Shaping a minibinder for a bacterial winged helix-turn-helix protein

A glutamine, set in a loop between a serine and a proline, marks the middle of this site on a bacterial winged helix-turn-helix domain-containing protein. Facing it is a helical minibinder of 94 residues. All structures here are computed, and each mutation's effect on binding is a model's estimate rather than a measurement.

Target sequence: MRYSEFKNLIEEDLRANPAGKTWKELKASLSLPYSQPCAEWIAQLELDIGLERKEKKGNALIWKLSRA

Starting binder: GKSVADQLEEVLVEALKDPKKAKKFIKSSKKVLKEEGTDDSAEAINILEKIVNKDPGKNPKKAAKKAKKALKKKAKKDVLEWILQGLKFLVFGQ

Predicted starting complex, target first:
């Protein structure tokens, strides 16, 4: 998929889940075909939608929107 | 349509023309692997790193073909998809 498609999916799901989700949860709920997120897409999401990955759930980072 | 492996070879030709870009991709990918990686994903990045270190931009077509063959044999489709999307963004901004 293209980055813009990915961005819209992630943004919509995290807005619906303001407490945040791990990558594994996002992959499952959105049926994403990637084993993990690419670093370049993460960096761009931080700029475009205010993605933050600071808190942990176990050993996995929680993805959430800074403005949600 | 082209297979994931064929698309990966095409993008790898472009990425391997610039060894600095290829090394940057490897470094950033290893950082993500510390957070959410699998053994299959780590091995795939190690394969790429070995090829980049052996062929520092001298023969990108040969290196890309070698990388495709090794990755197709060792990596599952979701790992190939991950590498493909990362390289496509790096090379083409997609």
């Amino acid at each position: 998929m293209r980055y813009s498609e990915f961005k819209n999916l992630i943004e919509e799901d995290l807005r619906a889940n303001p407490a945040g989700k791990t990558w594994k949860e996002l992959k499952a709920s959105l049926s994403l075909p990637y084993s993990q997120p690419c670093a370049e897409w993460i960096a761009q999401l931080e700029l475009d939608i205010g993605l933050e990955r600071k808190e942990k759930k176990g050993n996995a980072l929680i993805w959430k929107l800074s403005r949600a | 349509g082209k297979s994931v492996a064929d698309q990966l070879e095409e993008v790898l030709v472009e990425a391997l023309k610039d060894p600095k870009k290829a090394k940057k991709f490897i470094k950033s990918s290893k950082k993500v692997l510390k957070e959410e990686g699998t053994d299959d994903s780590a091995e795939a990045i190690n394969i790429l790193e070995k090829i980049v270190n052996k062929d520092p931009g001298k023969n990108p077509k040969k290196a890309a073909k070698k990388a495709k063959k090794a990755l197709k044999k060792k990596a599952k489709k979701d790992v190939l998809e991950w590498i493909l999307q990362g390289l496509k963004f790096l090379v083409f901004g997609q």

Mutations are always in the binder. Each design is made from and compared with the parent, the best design so far, which is replaced only where stated.

Problem. What does E81Q, in helix 5, do to predicted affinity?

Solution. It stays about the same. Glutamate and glutamine both rest against target Tyr34, so that contact seems not to need a negative charge.

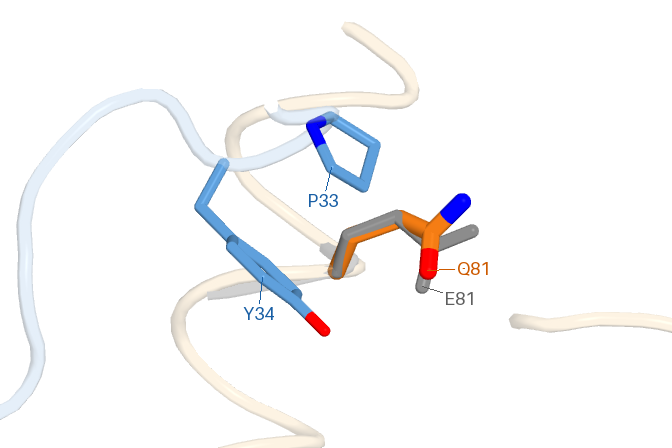
E81Q near target Pro33 and Tyr34, with the old side chain gray, the new one orange and target residues blue. Throughout, dashed lines are the polar contacts of just the one model drawn; only those that persist from model to model count as bonds in the text.

Problem. How does D78Y, in helix 5, fare?

Solution. The design ranks lower. Binder Asp78 forms a salt bridge with target Lys27 and a hydrogen bond, backbone to backbone, with target Ser35. The bulky, neutral tyrosine loses both and only grazes that serine.

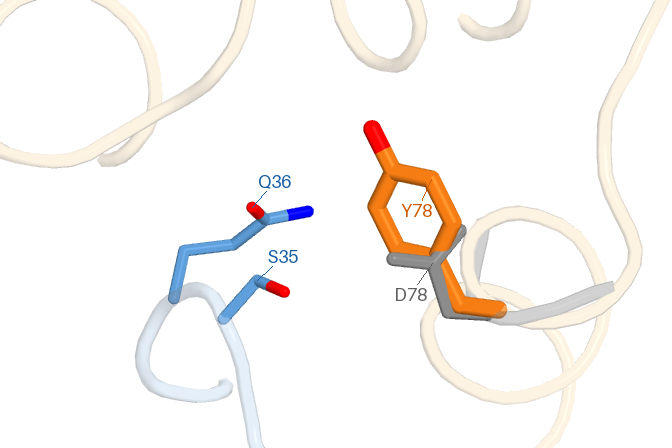
D78Y near target Ser35 and Gln36, with the old binder laid onto the new pose.

Problem. What follows from W82K, in helix 5?

Solution. Predicted affinity is far lower. Binder Trp82 lies against target Gln36 and Cys38 and hydrogen-bonds to the backbone of Pro37 between them. With lysine the model cannot place the binder reliably, suggesting that a flexible, charged chain cannot replace the ring.

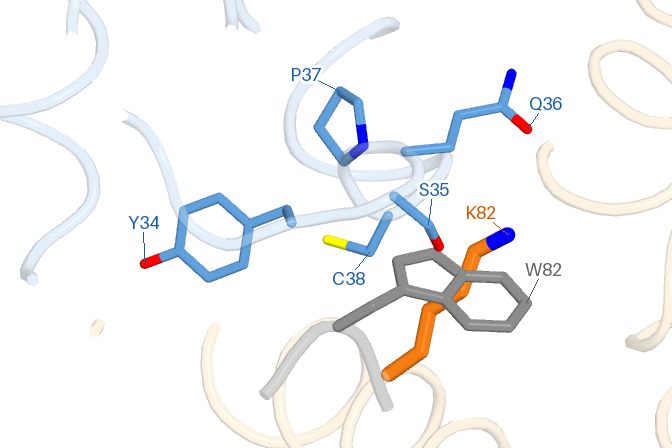
W82K beside the target loop from Tyr34 to Cys38.

Problem. How does S29N, in helix 2, compare with the parent?

Solution. It ranks far higher and becomes the parent. Serine has no lasting contact, whereas binder Asn29 hydrogen-bonds to the backbone of target Ala39 and, through its own backbone, to target Gln36. The longer amide probably spans a gap that serine cannot. Along the same helix, binder Phe25, Glu35 and Glu36 gain contacts.

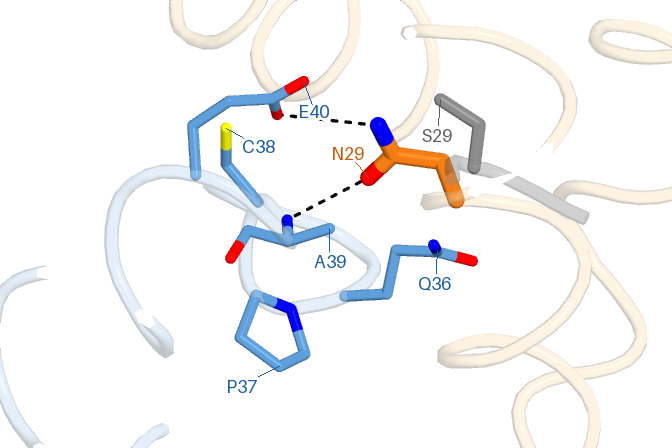
S29N beside target Gln36 through Glu40.

Problem. What is the effect of W82N?

Solution. This is a far poorer predicted binder. Asparagine hydrogen-bonds to the backbone of target Gln36 but gives up the ring's packing against target Tyr34, Gln36 and Cys38. Binder Asp78 also loses its salt bridge and backbone bond. A small polar group apparently cannot stand in for a broad surface.

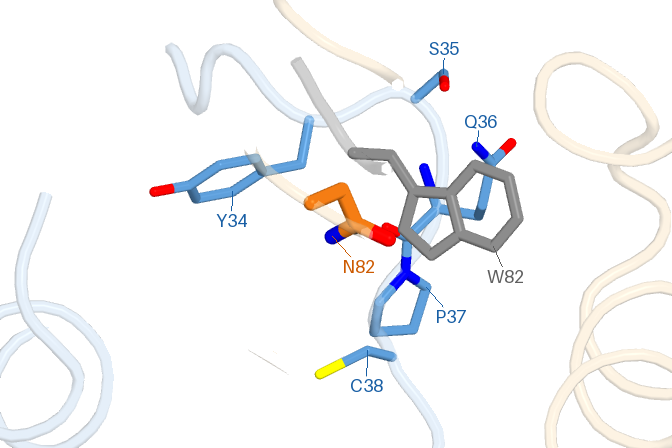
W82N beside target Tyr34 through Cys38.

Problem. Where does Q94V, at the binder's C-terminus, rank?

Solution. It is about level with the parent. Either residue bonds through its backbone to the backbone of target Tyr3, which probably explains why the side chain matters little.

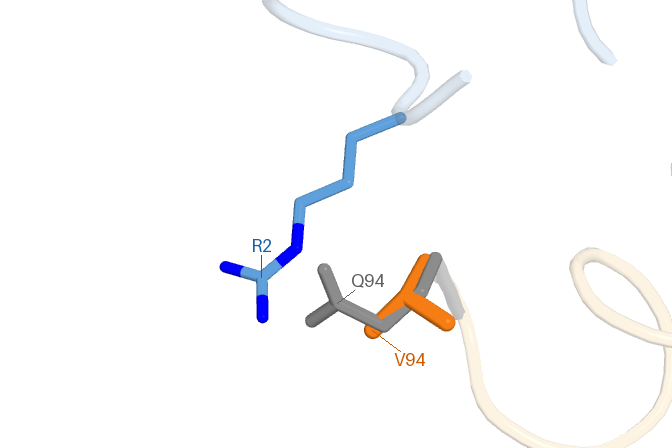
Q94V near target Arg2.

Problem. What happens when E35H and E36V enter helix 2 together?

Solution. The calculation strongly disfavors the pair. Both glutamates lose their salt bridges to target Arg53, and their hydrogen bonds to target Leu61 and Trp63 go too, although the replacements retain some packing. Lost charge pairing is a likely cause, but neither mutation can be blamed alone.

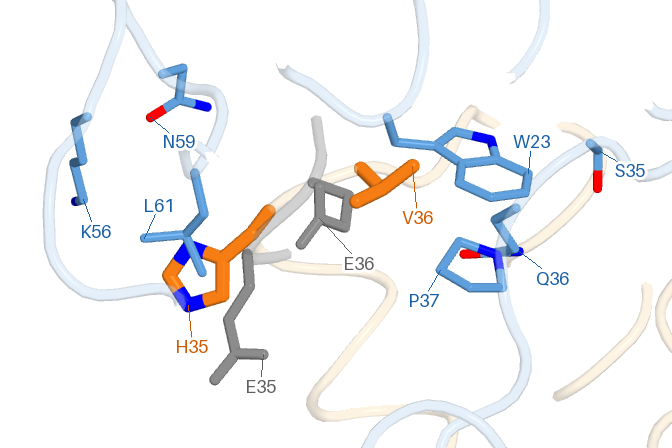
E35H and E36V among target residues including Trp23, Gln36, Pro37 and Leu61.

Problem. How does T38K, in a binder loop, affect predicted affinity?

Solution. It is lower. Binder Thr38 touches and hydrogen-bonds to target Gln36, while lysine finds no steady partner. The short hydroxyl side chain seems better suited to meeting that amide.

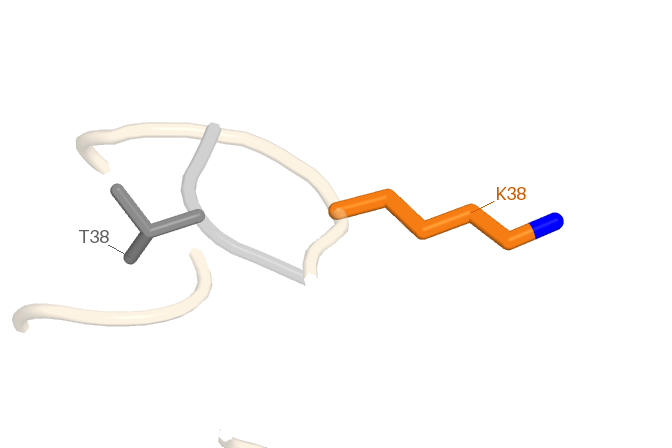
T38K, with the old binder laid onto the new pose and no target residue close enough to draw.

Problem. What comes of combining E81K and W82Y in helix 5?

Solution. Predicted affinity is higher, and both mutations pass into the parent. Binder Lys81 keeps the contact with target Tyr34 and adds target Pro33. Binder Tyr82 lies along target Gln36, Pro37 and Cys38, exchanging tryptophan's contact with Tyr34 for the proline. This comparison alone cannot divide the credit.

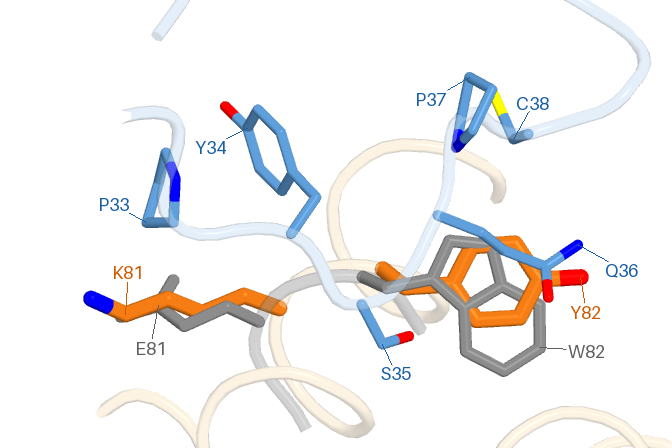
E81K and W82Y along target Pro33 through Cys38.

Problem. What if Y82W restores tryptophan while binder Lys81 stays?

Solution. The design ranks lower, which isolates tyrosine as the preferred ring in this background. Tryptophan still meets target Gln36 and Cys38 but misses Pro37, so the smaller ring may fit the loop more closely.

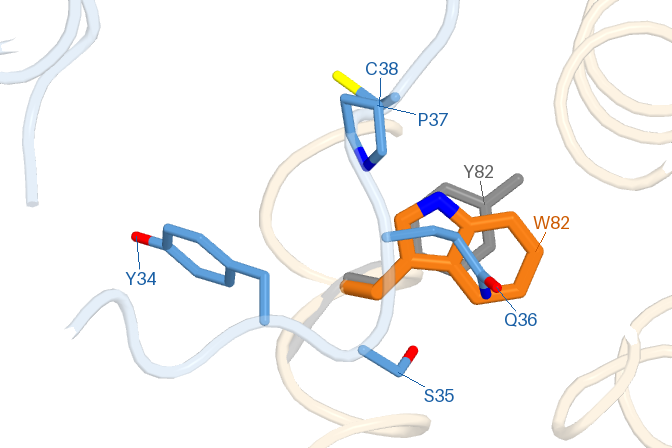
Y82W beside target Tyr34 through Cys38.

Problem. How does the calculation treat F25D with E36T, both in helix 2?

Solution. It strongly disfavors them and finds no dependable arrangement of the complex. In the parent, binder Phe25 leans on target Glu40, and binder Glu36 on target Ala60 and Leu61. Aspartate might repel that target glutamate, and threonine might lack reach, but the two effects cannot be separated.

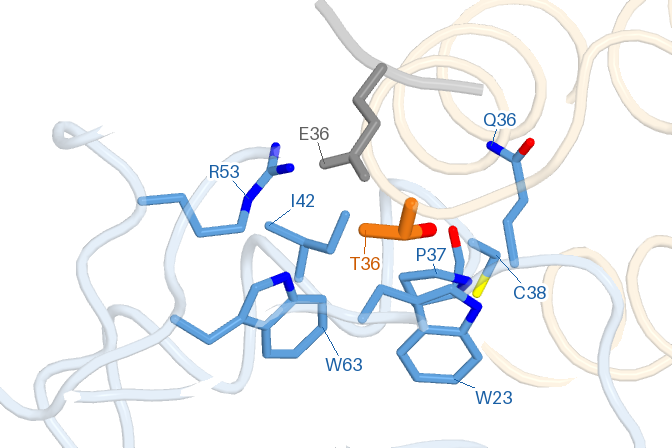
E36T laid onto the earlier design's pose, near target residues including Trp23, Arg53 and Trp63.

Problem. What do K24R and N29Q do together in helix 2?

Solution. They give a poorer predicted binder. Neither residue at binder position 24 holds a target contact, and binder Gln29 keeps asparagine's hydrogen bonds to target Ala39 and Glu40. Packing against that alanine is lost, but other contacts shift both ways, leaving the cause unclear.

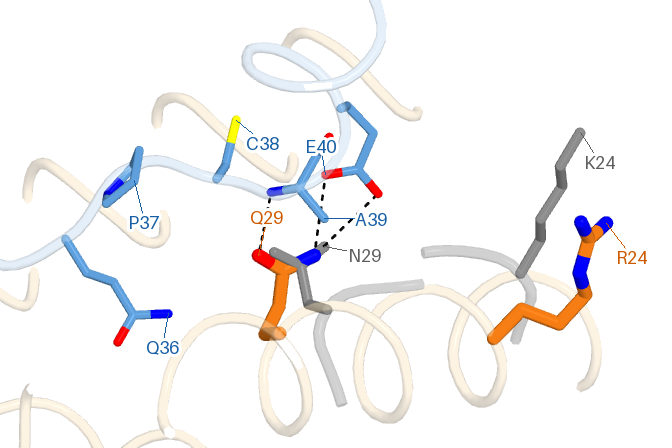
K24R and N29Q, with target Gln36 through Glu40.

Problem. Where does Q85F, in helix 5, place the design?

Solution. It ranks far lower. Binder Gln85 sits against target Tyr34 and Trp41, and phenylalanine keeps both while reaching target Met1, Arg2 and Tyr3. The added contacts do not explain the fall, though the ring may crowd the target's N-terminus.

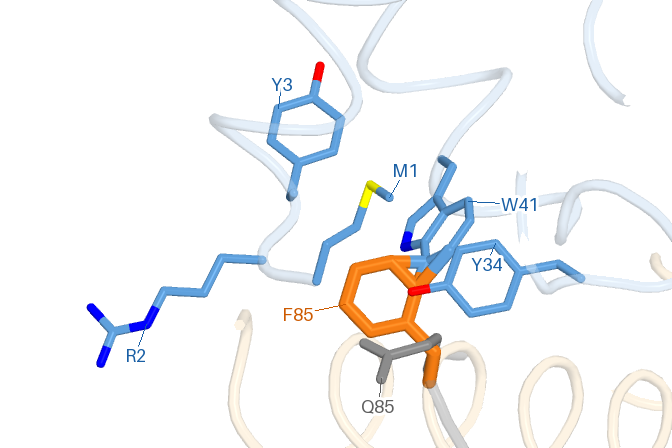
Q85F among target Met1, Arg2, Tyr3, Tyr34 and Trp41.

Problem. Where does Q85D place it?

Solution. It ranks higher and is the new parent. Aspartate stays against target Tyr34 and Trp41 and adds hydrogen bonds to that tyrosine and to the backbone of target Met1. A short hydrogen-bond acceptor appears to suit this space.

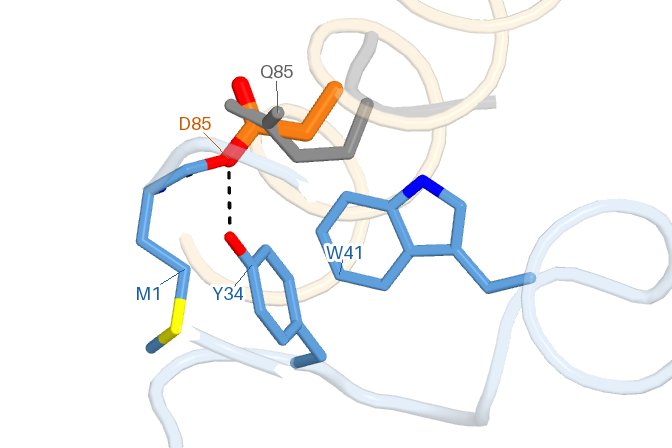
Q85D among target Met1, Tyr34 and Trp41.

Problem. What is the effect of V79S, in helix 5?

Solution. Predicted affinity is lower. Valine only brushes target Ser35, whereas serine hydrogen-bonds to it, and binder Leu33 loses touch with target Gln36. These contacts offer no clear explanation, but valine may help the binder's own packing.

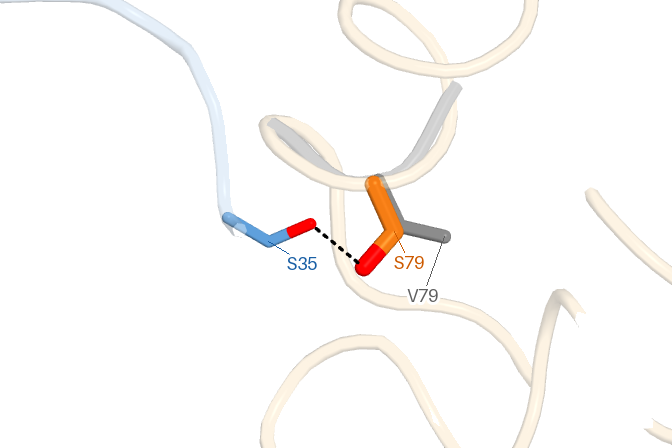
V79S near target Ser35.

Problem. How do E36G in helix 2 and D78G in helix 5 fare together?

Solution. The result is a far poorer predicted binder. Binder Gly36 loses glutamate's contacts with target Trp23, Pro37, Arg53 and Trp63. Binder Gly78 keeps the backbone bond to target Ser35 but has no salt bridge to target Lys27. Either loss could matter, as could glycine's tendency to loosen helices.

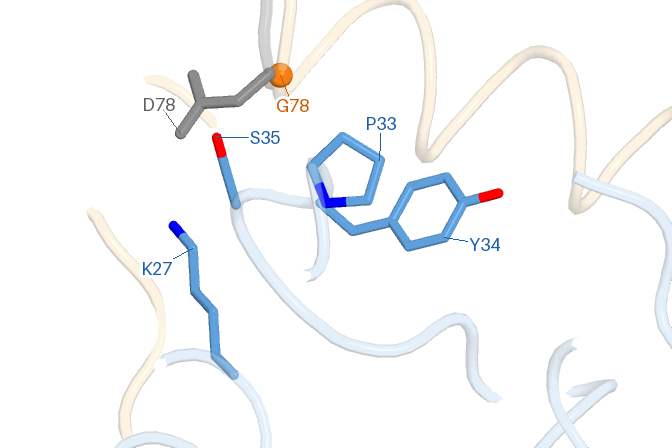
D78G near target Lys27, Pro33, Tyr34 and Ser35.

Problem. What does adding a hydroxyl through F25Y, in helix 2, do?

Solution. Predicted affinity is far lower. Both rings lean on target Glu40, so the local contact does not account for it. Elsewhere, binder Asp78 loses its salt bridge to target Lys27 and binder Ser41 its bond to target Ser35, hinting at a shifted pose.

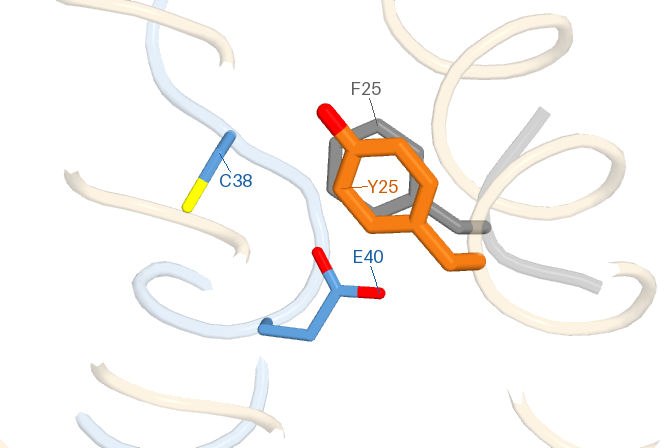
F25Y near target Cys38 and Glu40.

Problem. What follows from E35F in helix 2 with S41H in helix 3?

Solution. The pair is strongly disfavored by the calculation, and the binder's placement becomes uncertain. In the parent, binder Glu35 pairs with target Arg53, while binder Ser41 hydrogen-bonds to target Ser35. Lost charge, crowding at the target loop, or both may be responsible.

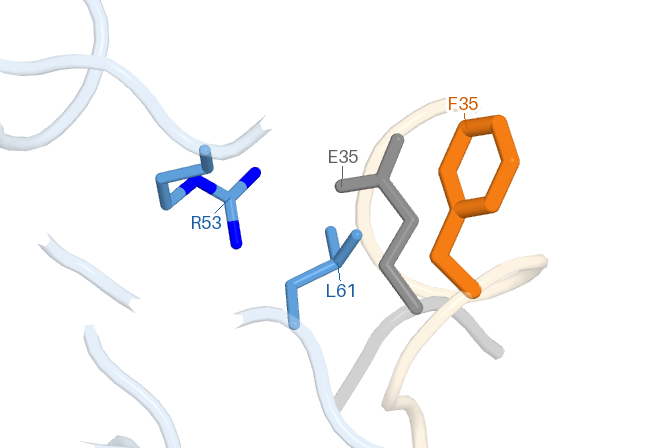
E35F near target Arg53 and Leu61.

Problem. How does N29Q in helix 2 with D85A in helix 5 compare?

Solution. It ranks about the same, so the parent stays. Binder Gln29 keeps the hydrogen bonds to target Ala39 and Glu40, and binder Ala85 still touches target Tyr34 and Trp41 without aspartate's hydrogen bonds. Small size may matter more than those bonds at position 85, although the mutations could be offsetting each other.

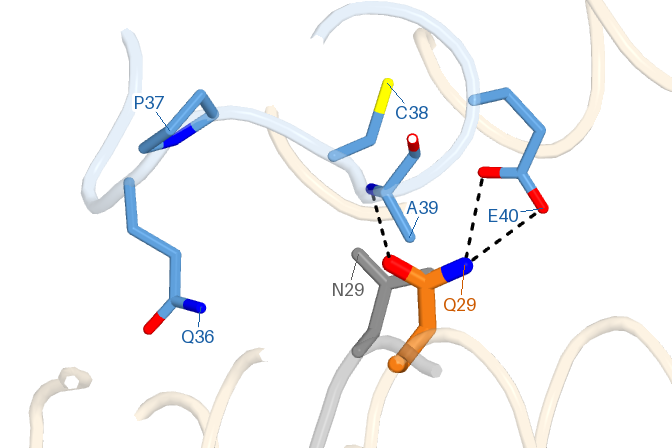
N29Q beside target Gln36 through Glu40.

The best design overall carries S29N, E81K, W82Y and Q85D. It ranks far higher than the starting binder, and its interface is predicted with confidence.

Final binder: GKSVADQLEEVLVEALKDPKKAKKFIKSNKKVLKEEGTDDSAEAINILEKIVNKDPGKNPKKAAKKAKKALKKKAKKDVLKYILDGLKFLVFGQ

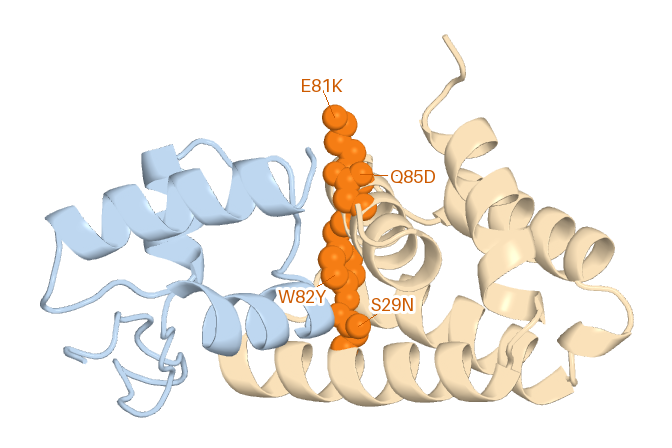
The final complex, with the target pale blue, the binder pale orange and side chains that differ from the start as orange spheres.

The predictions favor a binder that surrounds the target stretch from Tyr34 to Trp41. At binder position 29 they favor asparagine, bonding to the backbone of target Ala39. At binder position 82 they favor an aromatic ring along the loop, with tyrosine ahead of tryptophan when lysine is at 81. At binder position 85 they favor a small residue, such as aspartate, against target Tyr34 and Trp41.

Around this center, the favored binder keeps Asp78 facing target Lys27, and Glu35 and Glu36 facing target Arg53, although the evidence for those glutamates comes only from paired mutations. It also keeps its own Phe25, Thr38 and Val79. The calculations argue against removing those acids, losing the ring at 82, placing a large ring at 85 or adding a hydroxyl to the ring at 25. Extra contacts alone do not ensure higher predicted affinity.